# Designing a minibinder against an actinomycete thioesterase

The surface covered on this Actinomycetes thioesterase comprises an exposed β-strand, a neighbouring helix and the end of the chain. The binder is a 66-residue miniprotein.

Target sequence: MAPLTTALHLRWADTDHYGHVNNVTWLRYVEEARIRTFGLPDLPGTFDPARPPALAVLGAATFTMTAAARLEFTGELAYHGQSILADAWLSRTGSRSLDLSFRFVDEARTTTYLLAQTTLVVCDLADRRPRPLTGAEREALAPYRGDPLTFR

Starting binder: SIRIEMRANPDFVRIDVFFDDPAEKEEAIELMRELLKSFGFDPERFKVRFPSPFHIRFEVDLDALS

The binder's first strand pairs with the target strand, Thr66 to Phe73, while its first helix lies against target Asn23, Val24 and Leu27. Nothing here is measured: all structures and binding effects come from computation.

Each candidate is built on, and compared with, the best design so far, called the baseline. Residues belong to the binder unless marked as the target's.

## Candidate 1

Problem: What follows from swapping Met6 to Leu in the first strand, with Leu31 to Val and Ser38 to Gln in the helix?

Solution: Predicted binding is stronger, and this becomes the baseline. Leu6 preserves methionine's packing on target Ala68 and Ala69 and its backbone hydrogen bond to the latter. The smaller Val31 keeps target Asn23 but loses Leu27 and Phe73, while Gln38 reaches target Leu27, which serine did not. No single swap can be credited.

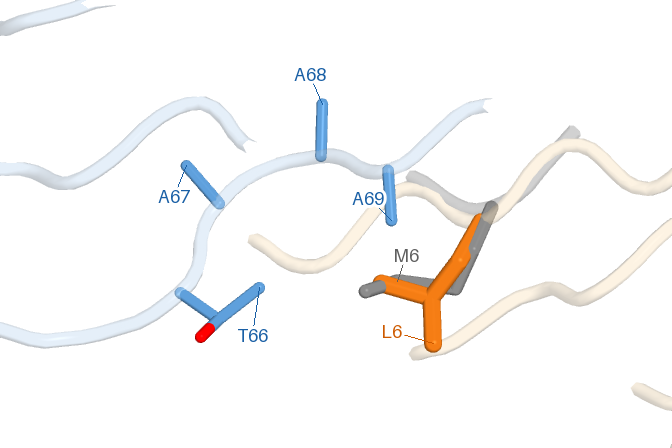
Met6 to Leu beside target Thr66 to Ala69, with the old side chain gray, the new one orange and target residues blue. The close-ups each come from a single predicted structure, whose polar contacts are dashed; the text follows the consensus of the predictions, so the two can differ.

## Candidate 2

Problem: How does the strand take Leu6 to Ala with Arg7 to Thr?

Solution: The pair brings a large predicted loss, with no reliable placement of the binder. Arg7 only grazes target Ala67 and Ala68, whereas Leu6 packs against the target strand. Alanine may be too short to replace it, though threonine could share the blame.

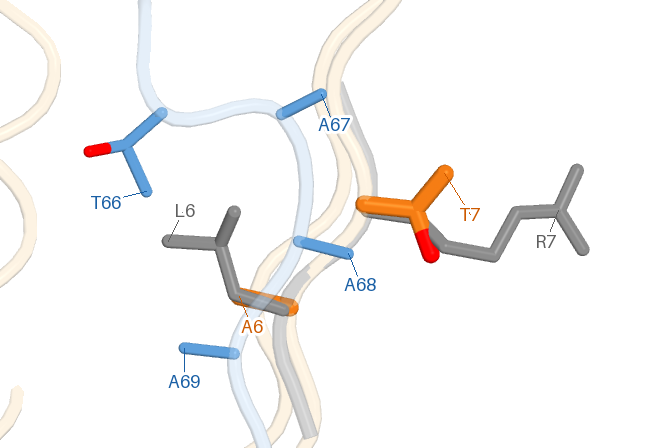
Leu6 to Ala and Arg7 to Thr near target Thr66 to Ala69.

## Candidate 3

Problem: What does swapping Ile4 to Gln do?

Solution: It is predicted to be severely damaging, and the binding arrangement becomes uncertain. Ile4 packs on target Leu71 and hydrogen-bonds to it through the backbone. Glutamine probably lacks both the shape and the hydrophobicity this spot favors.

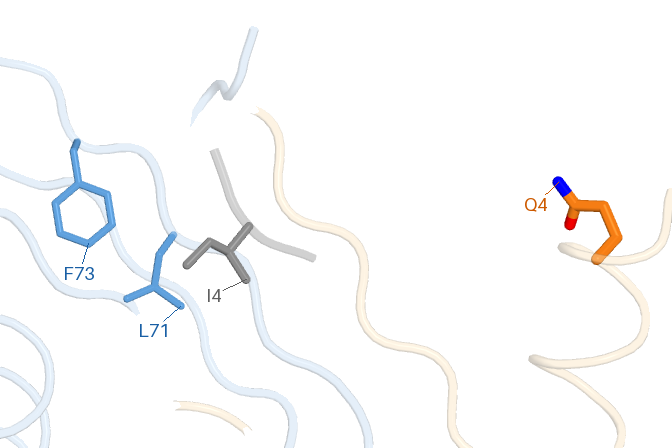
Ile4 to Gln, overlaid on the earlier design's pose, near target Leu71 and Phe73.

## Candidate 4

Problem: What happens when the terminal Ser1 is swapped to Trp?

Solution: The candidate is predicted to bind more weakly. Serine's hydrogen bond to target Arg152 gives way to ring packing, and Arg3 loses contact with target Glu72. The added bulk apparently does not repay those losses.

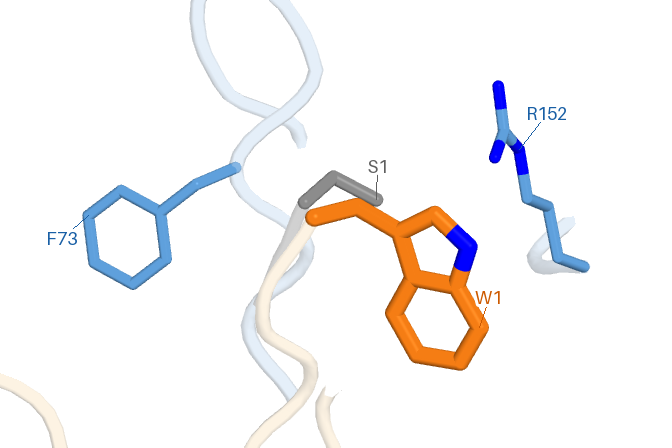
Ser1 to Trp beside target Phe73 and Arg152.

## Candidate 5

Problem: How does Ala8 to Tyr, at the strand's far end, fare?

Solution: This swap is expected to reduce affinity sharply. The backbone hydrogen bond to target Ala67 survives, but alanine's packing on it disappears. A rigid ring may be unable to settle here.

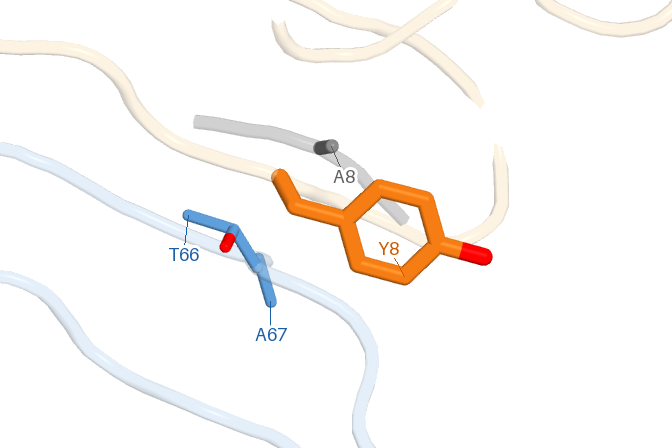
Ala8 to Tyr beside target Thr66 and Ala67.

## Candidate 6

Problem: What is the effect of Ala8 to Met, Glu27 to Thr and Val31 to Thr together?

Solution: The result is a predicted loss. Met8 keeps the backbone bond to target Ala67 without packing on it. Thr27 drops glutamate's hydrogen bond to target Asn23, while Thr31 adds one and retains valine's packing there. Threonines are poor helix formers, which may contribute.

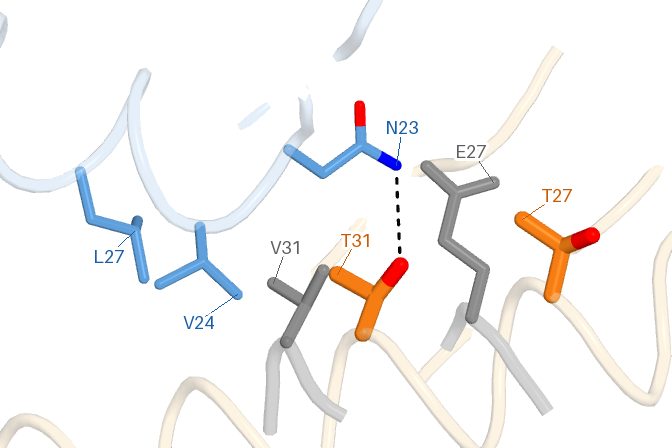
Val31 to Thr and Glu27 to Thr near target Asn23, Val24 and Leu27.

## Candidate 7

Problem: What comes of swapping Leu6 to Ile, its isomer?

Solution: Predicted binding is far weaker, and no dependable complex emerges. Isoleucine is equally large and greasy, so shape is the likely cause. Branching next to the backbone may prevent the fit leucine achieves against target Ala68 and Ala69.

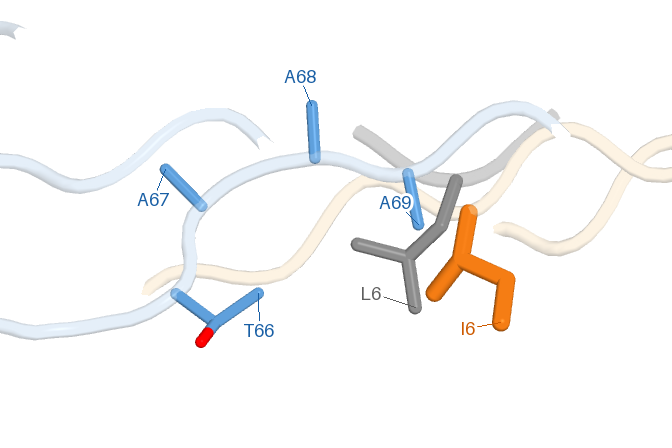
Leu6 to Ile near target Thr66 to Ala69.

## Candidate 8

Problem: How do Ile2 to His, Arg3 to Asp and Val31 to Tyr act together?

Solution: They are predicted to be highly damaging, leaving the binder's position unresolved. In the baseline, Ile2 packs on target Phe73, Arg3 on target Glu72 and Val31 on target Asn23. Histidine is more polar, aspartate could repel Glu72 despite the nearby target Arg70, and tyrosine could crowd the helix face. Any of these might be responsible.

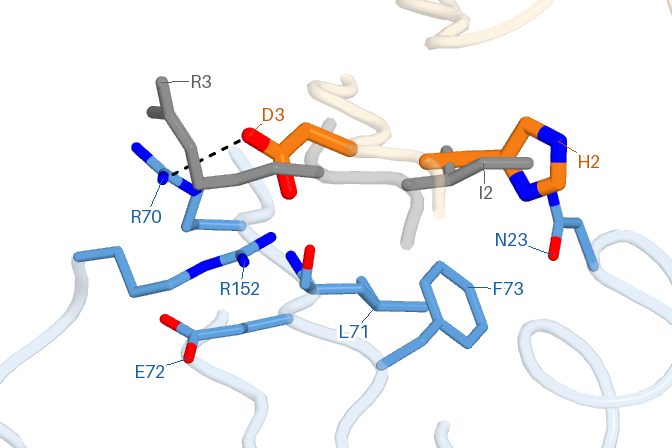
Arg3 to Asp and Ile2 to His near target Asn23, Arg70 to Phe73, and Arg152.

## Candidate 9

Problem: What does Ala8 to Met do alone?

Solution: It is expected to enhance affinity and enters the baseline. Met8 keeps alanine's contacts with target Ala67 and extends to target Thr66, although Leu6 loses target Ala68. A flexible chain seems to fit where tyrosine does not. This also points to one or both threonines as the trouble in candidate 6.

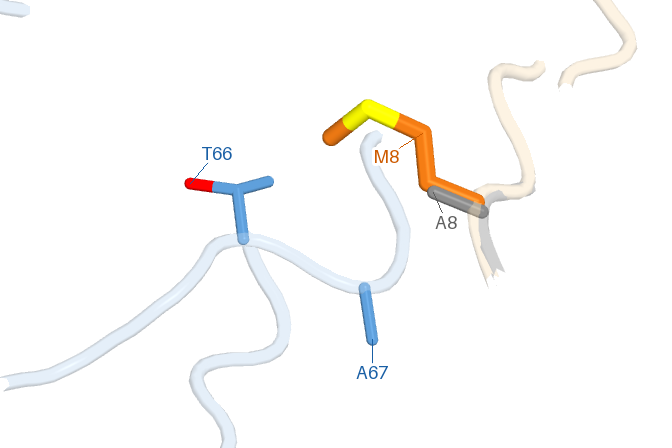
Ala8 to Met beside target Thr66 and Ala67.

## Candidate 10

Problem: What about swapping Ile4 to Met?

Solution: A large loss is predicted. The backbone bond to target Leu71 remains, but the packing goes, and both Met8 and Phe39 lose target Thr66. Hydrophobicity alone seems insufficient: isoleucine's branched, strand-favoring shape may hold the pairing in place.

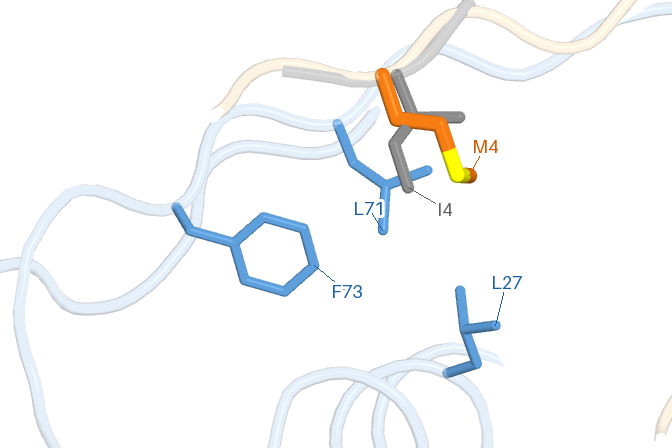
Ile4 to Met near target Leu27, Leu71 and Phe73.

## Candidate 11

Problem: What follows from Glu34 to Ala in the helix with Ser66 to Asn at the binder's end?

Solution: The candidate is predicted to bind more tightly, so both swaps carry forward. Ala34 packs on target Val24 as glutamate did, and neither residue at binder position 66 makes steady contact. Removing a charge beside a hydrophobic valine could help, as could alanine's helix preference, but neither swap is tested alone.

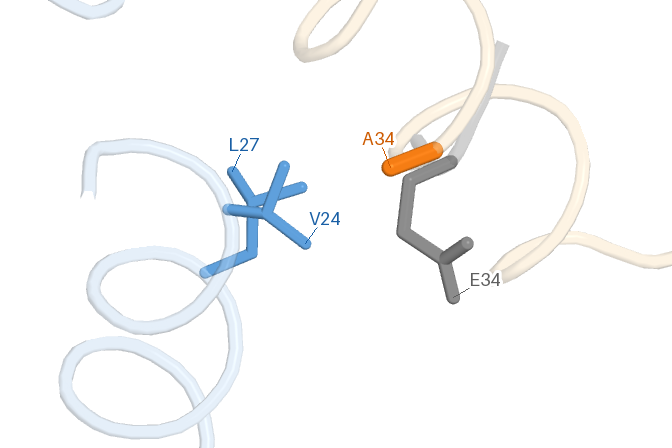
Glu34 to Ala beside target Val24 and Leu27.

## Candidate 12

Problem: How does the binder respond to Arg3 to Trp, Glu5 to Leu, Leu6 to Val and Gln38 to Ala?

Solution: Predicted binding is much weaker, with no trustworthy pose. Leu5 cannot form glutamate's salt bridge to target Arg70, Trp3 replaces an arginine that hydrogen-bonds to the backbone of target Arg152, and Val6 branches like the isoleucine of candidate 7. Gln38 has little contact to lose. The individual costs remain unknown.

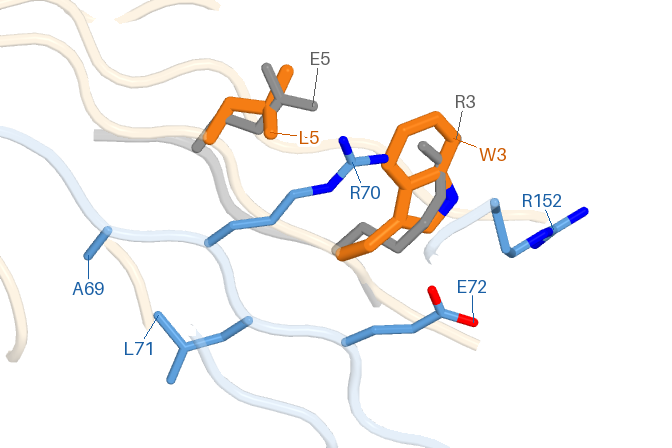
Arg3 to Trp and Glu5 to Leu near target Ala69 to Glu72 and Arg152.

## Candidate 13

Problem: What results from Arg7 to Tyr, Glu27 to Arg, Glu30 to Asp and Gln38 to Asp?

Solution: The set is expected to reduce affinity greatly, and the binder finds no convincing position. Glu27 normally hydrogen-bonds to target Asn23, and Glu30 packs on target Val24, while the other two sites hardly engage. Reversing one charge and shortening the other side chain may disrupt these contacts, and aspartates may also destabilize the helix.

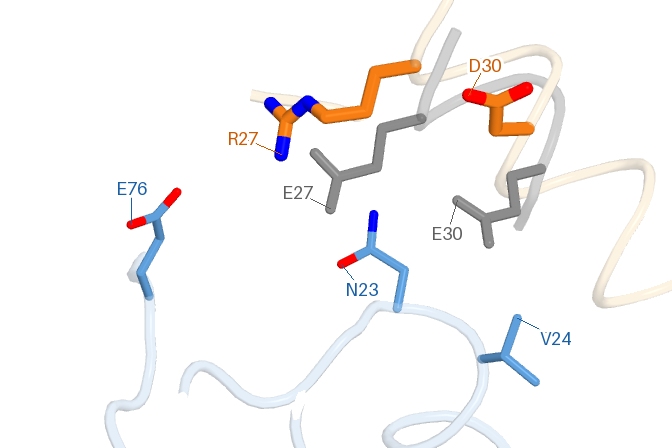
Glu27 to Arg and Glu30 to Asp near target Asn23, Val24 and Glu76.

## Candidate 14

Problem: And Arg7 to His, Glu30 to Gln and Gln38 to Asp?

Solution: These bring a steep predicted loss. His7 skims the target as arginine did, Gln30 leaves target Val24, Asp38 loses glutamine's faint contact with target Leu27 and Glu31, and Met8 slips off target Thr66. Asp38, shared with candidate 13, is suspect because it could repel target Glu31, but it is never isolated.

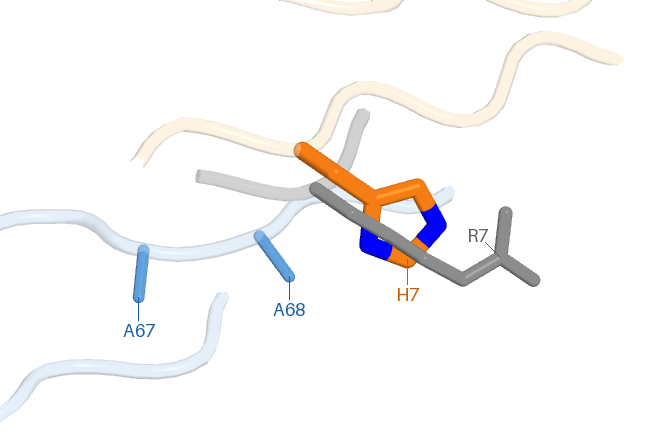
Arg7 to His beside target Ala67 and Ala68.

## Candidate 15

Problem: What happens with Ile4 to Gly and, in a loop, Asp20 to His?

Solution: The pair is predicted to be very damaging, and no credible complex forms. Glycine has no side chain to pack on target Leu71 and makes strands floppy. Histidine gives up the negative charge behind the salt bridge to target Arg152. Both probably cost something.

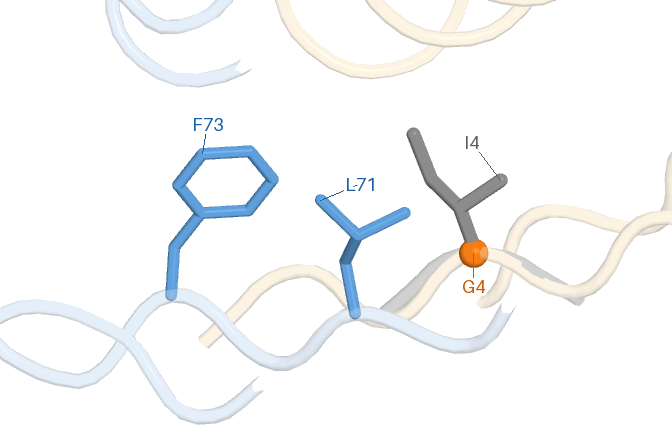
Ile4 to Gly near target Leu71 and Phe73.

## Candidate 16

Problem: What does swapping Arg3 to Leu do?

Solution: It is predicted to be tolerated, with about the same binding, and the baseline keeps arginine. Leucine still packs on target Glu72 and Arg152 and adds target Phe151, but lacks the hydrogen bond to the Arg152 backbone. Ser1 rearranges to bond with that backbone and Glu72, perhaps compensating. A positive charge appears dispensable here.

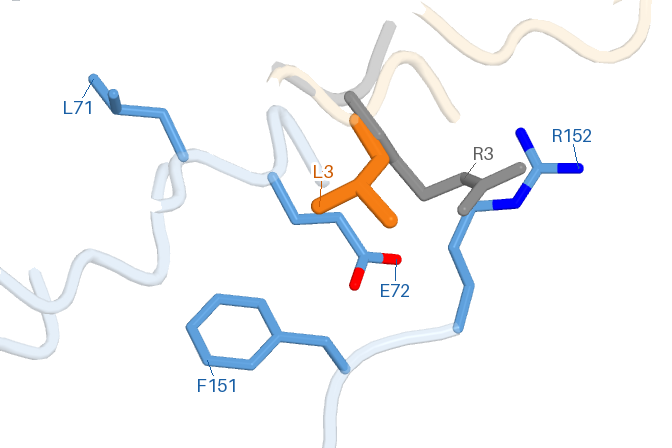
Arg3 to Leu near target Leu71, Glu72, Phe151 and Arg152.

## Candidate 17

Problem: How do Phe12 to Thr, Phe39 to Tyr, Arg49 to Glu and Phe58 to Leu fare together?

Solution: They yield a predicted gain and are kept. Tyr39 packs on target Thr66 as phenylalanine did, the other swaps lie in strands without steady target contact, and Leu6 stops packing on target Ala69. The contacts do not explain the improvement, which may arise within the binder's fold.

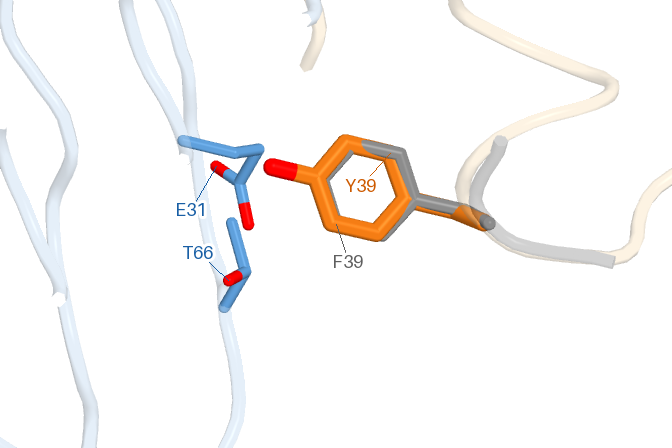
Phe39 to Tyr near target Glu31 and Thr66.

## What the target wants

Candidate 17 is the best overall, combining its swaps with those of candidates 1, 9 and 11. It is predicted to bind far more tightly than the starting design.

Final binder: SIRIELRMNPDTVRIDVFFDDPAEKEEAIEVMRALLKQYGFDPERFKVEFPSPFHIRLEVDLDALN

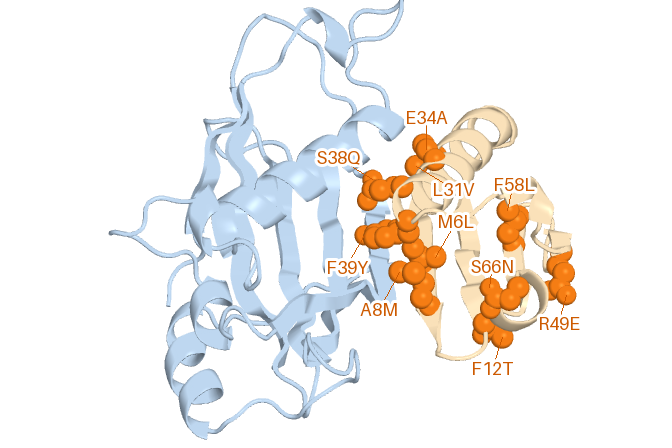
The final complex, with the target pale blue, the binder pale orange and side chains that differ from the start as orange spheres.

The predictions favor a strand whose positions 2, 4, 6 and 8 pair through the backbone with target Phe73, Leu71, Ala69 and Ala67. They favor hydrophobic side chains of particular shapes there: Ile2, Ile4, Leu6 and a flexible Met8. Ile4 and Leu6 are sensitive to replacement, even though the final model retains only their backbone contacts.

Around this strand, the preferred design keeps Glu5 and Asp20 opposite target Arg70 and Arg152, a small polar Ser1, and Glu27 hydrogen-bonded to target Asn23. Position 3 accepts arginine or leucine. On the helix, Glu30 and Ala34 cover target Val24, Val31 and Leu35 meet target Leu27, and the aromatic Tyr39 rests on target Thr66.

The predictions argue against Trp1, Gln4, Met4, Ile6 and Tyr8. Less certainly, since these appear only in combinations, they disfavor Gly4, Ala6, Val6, Asp38 and replacing the acidic interface residues at 5, 20, 27 and 30.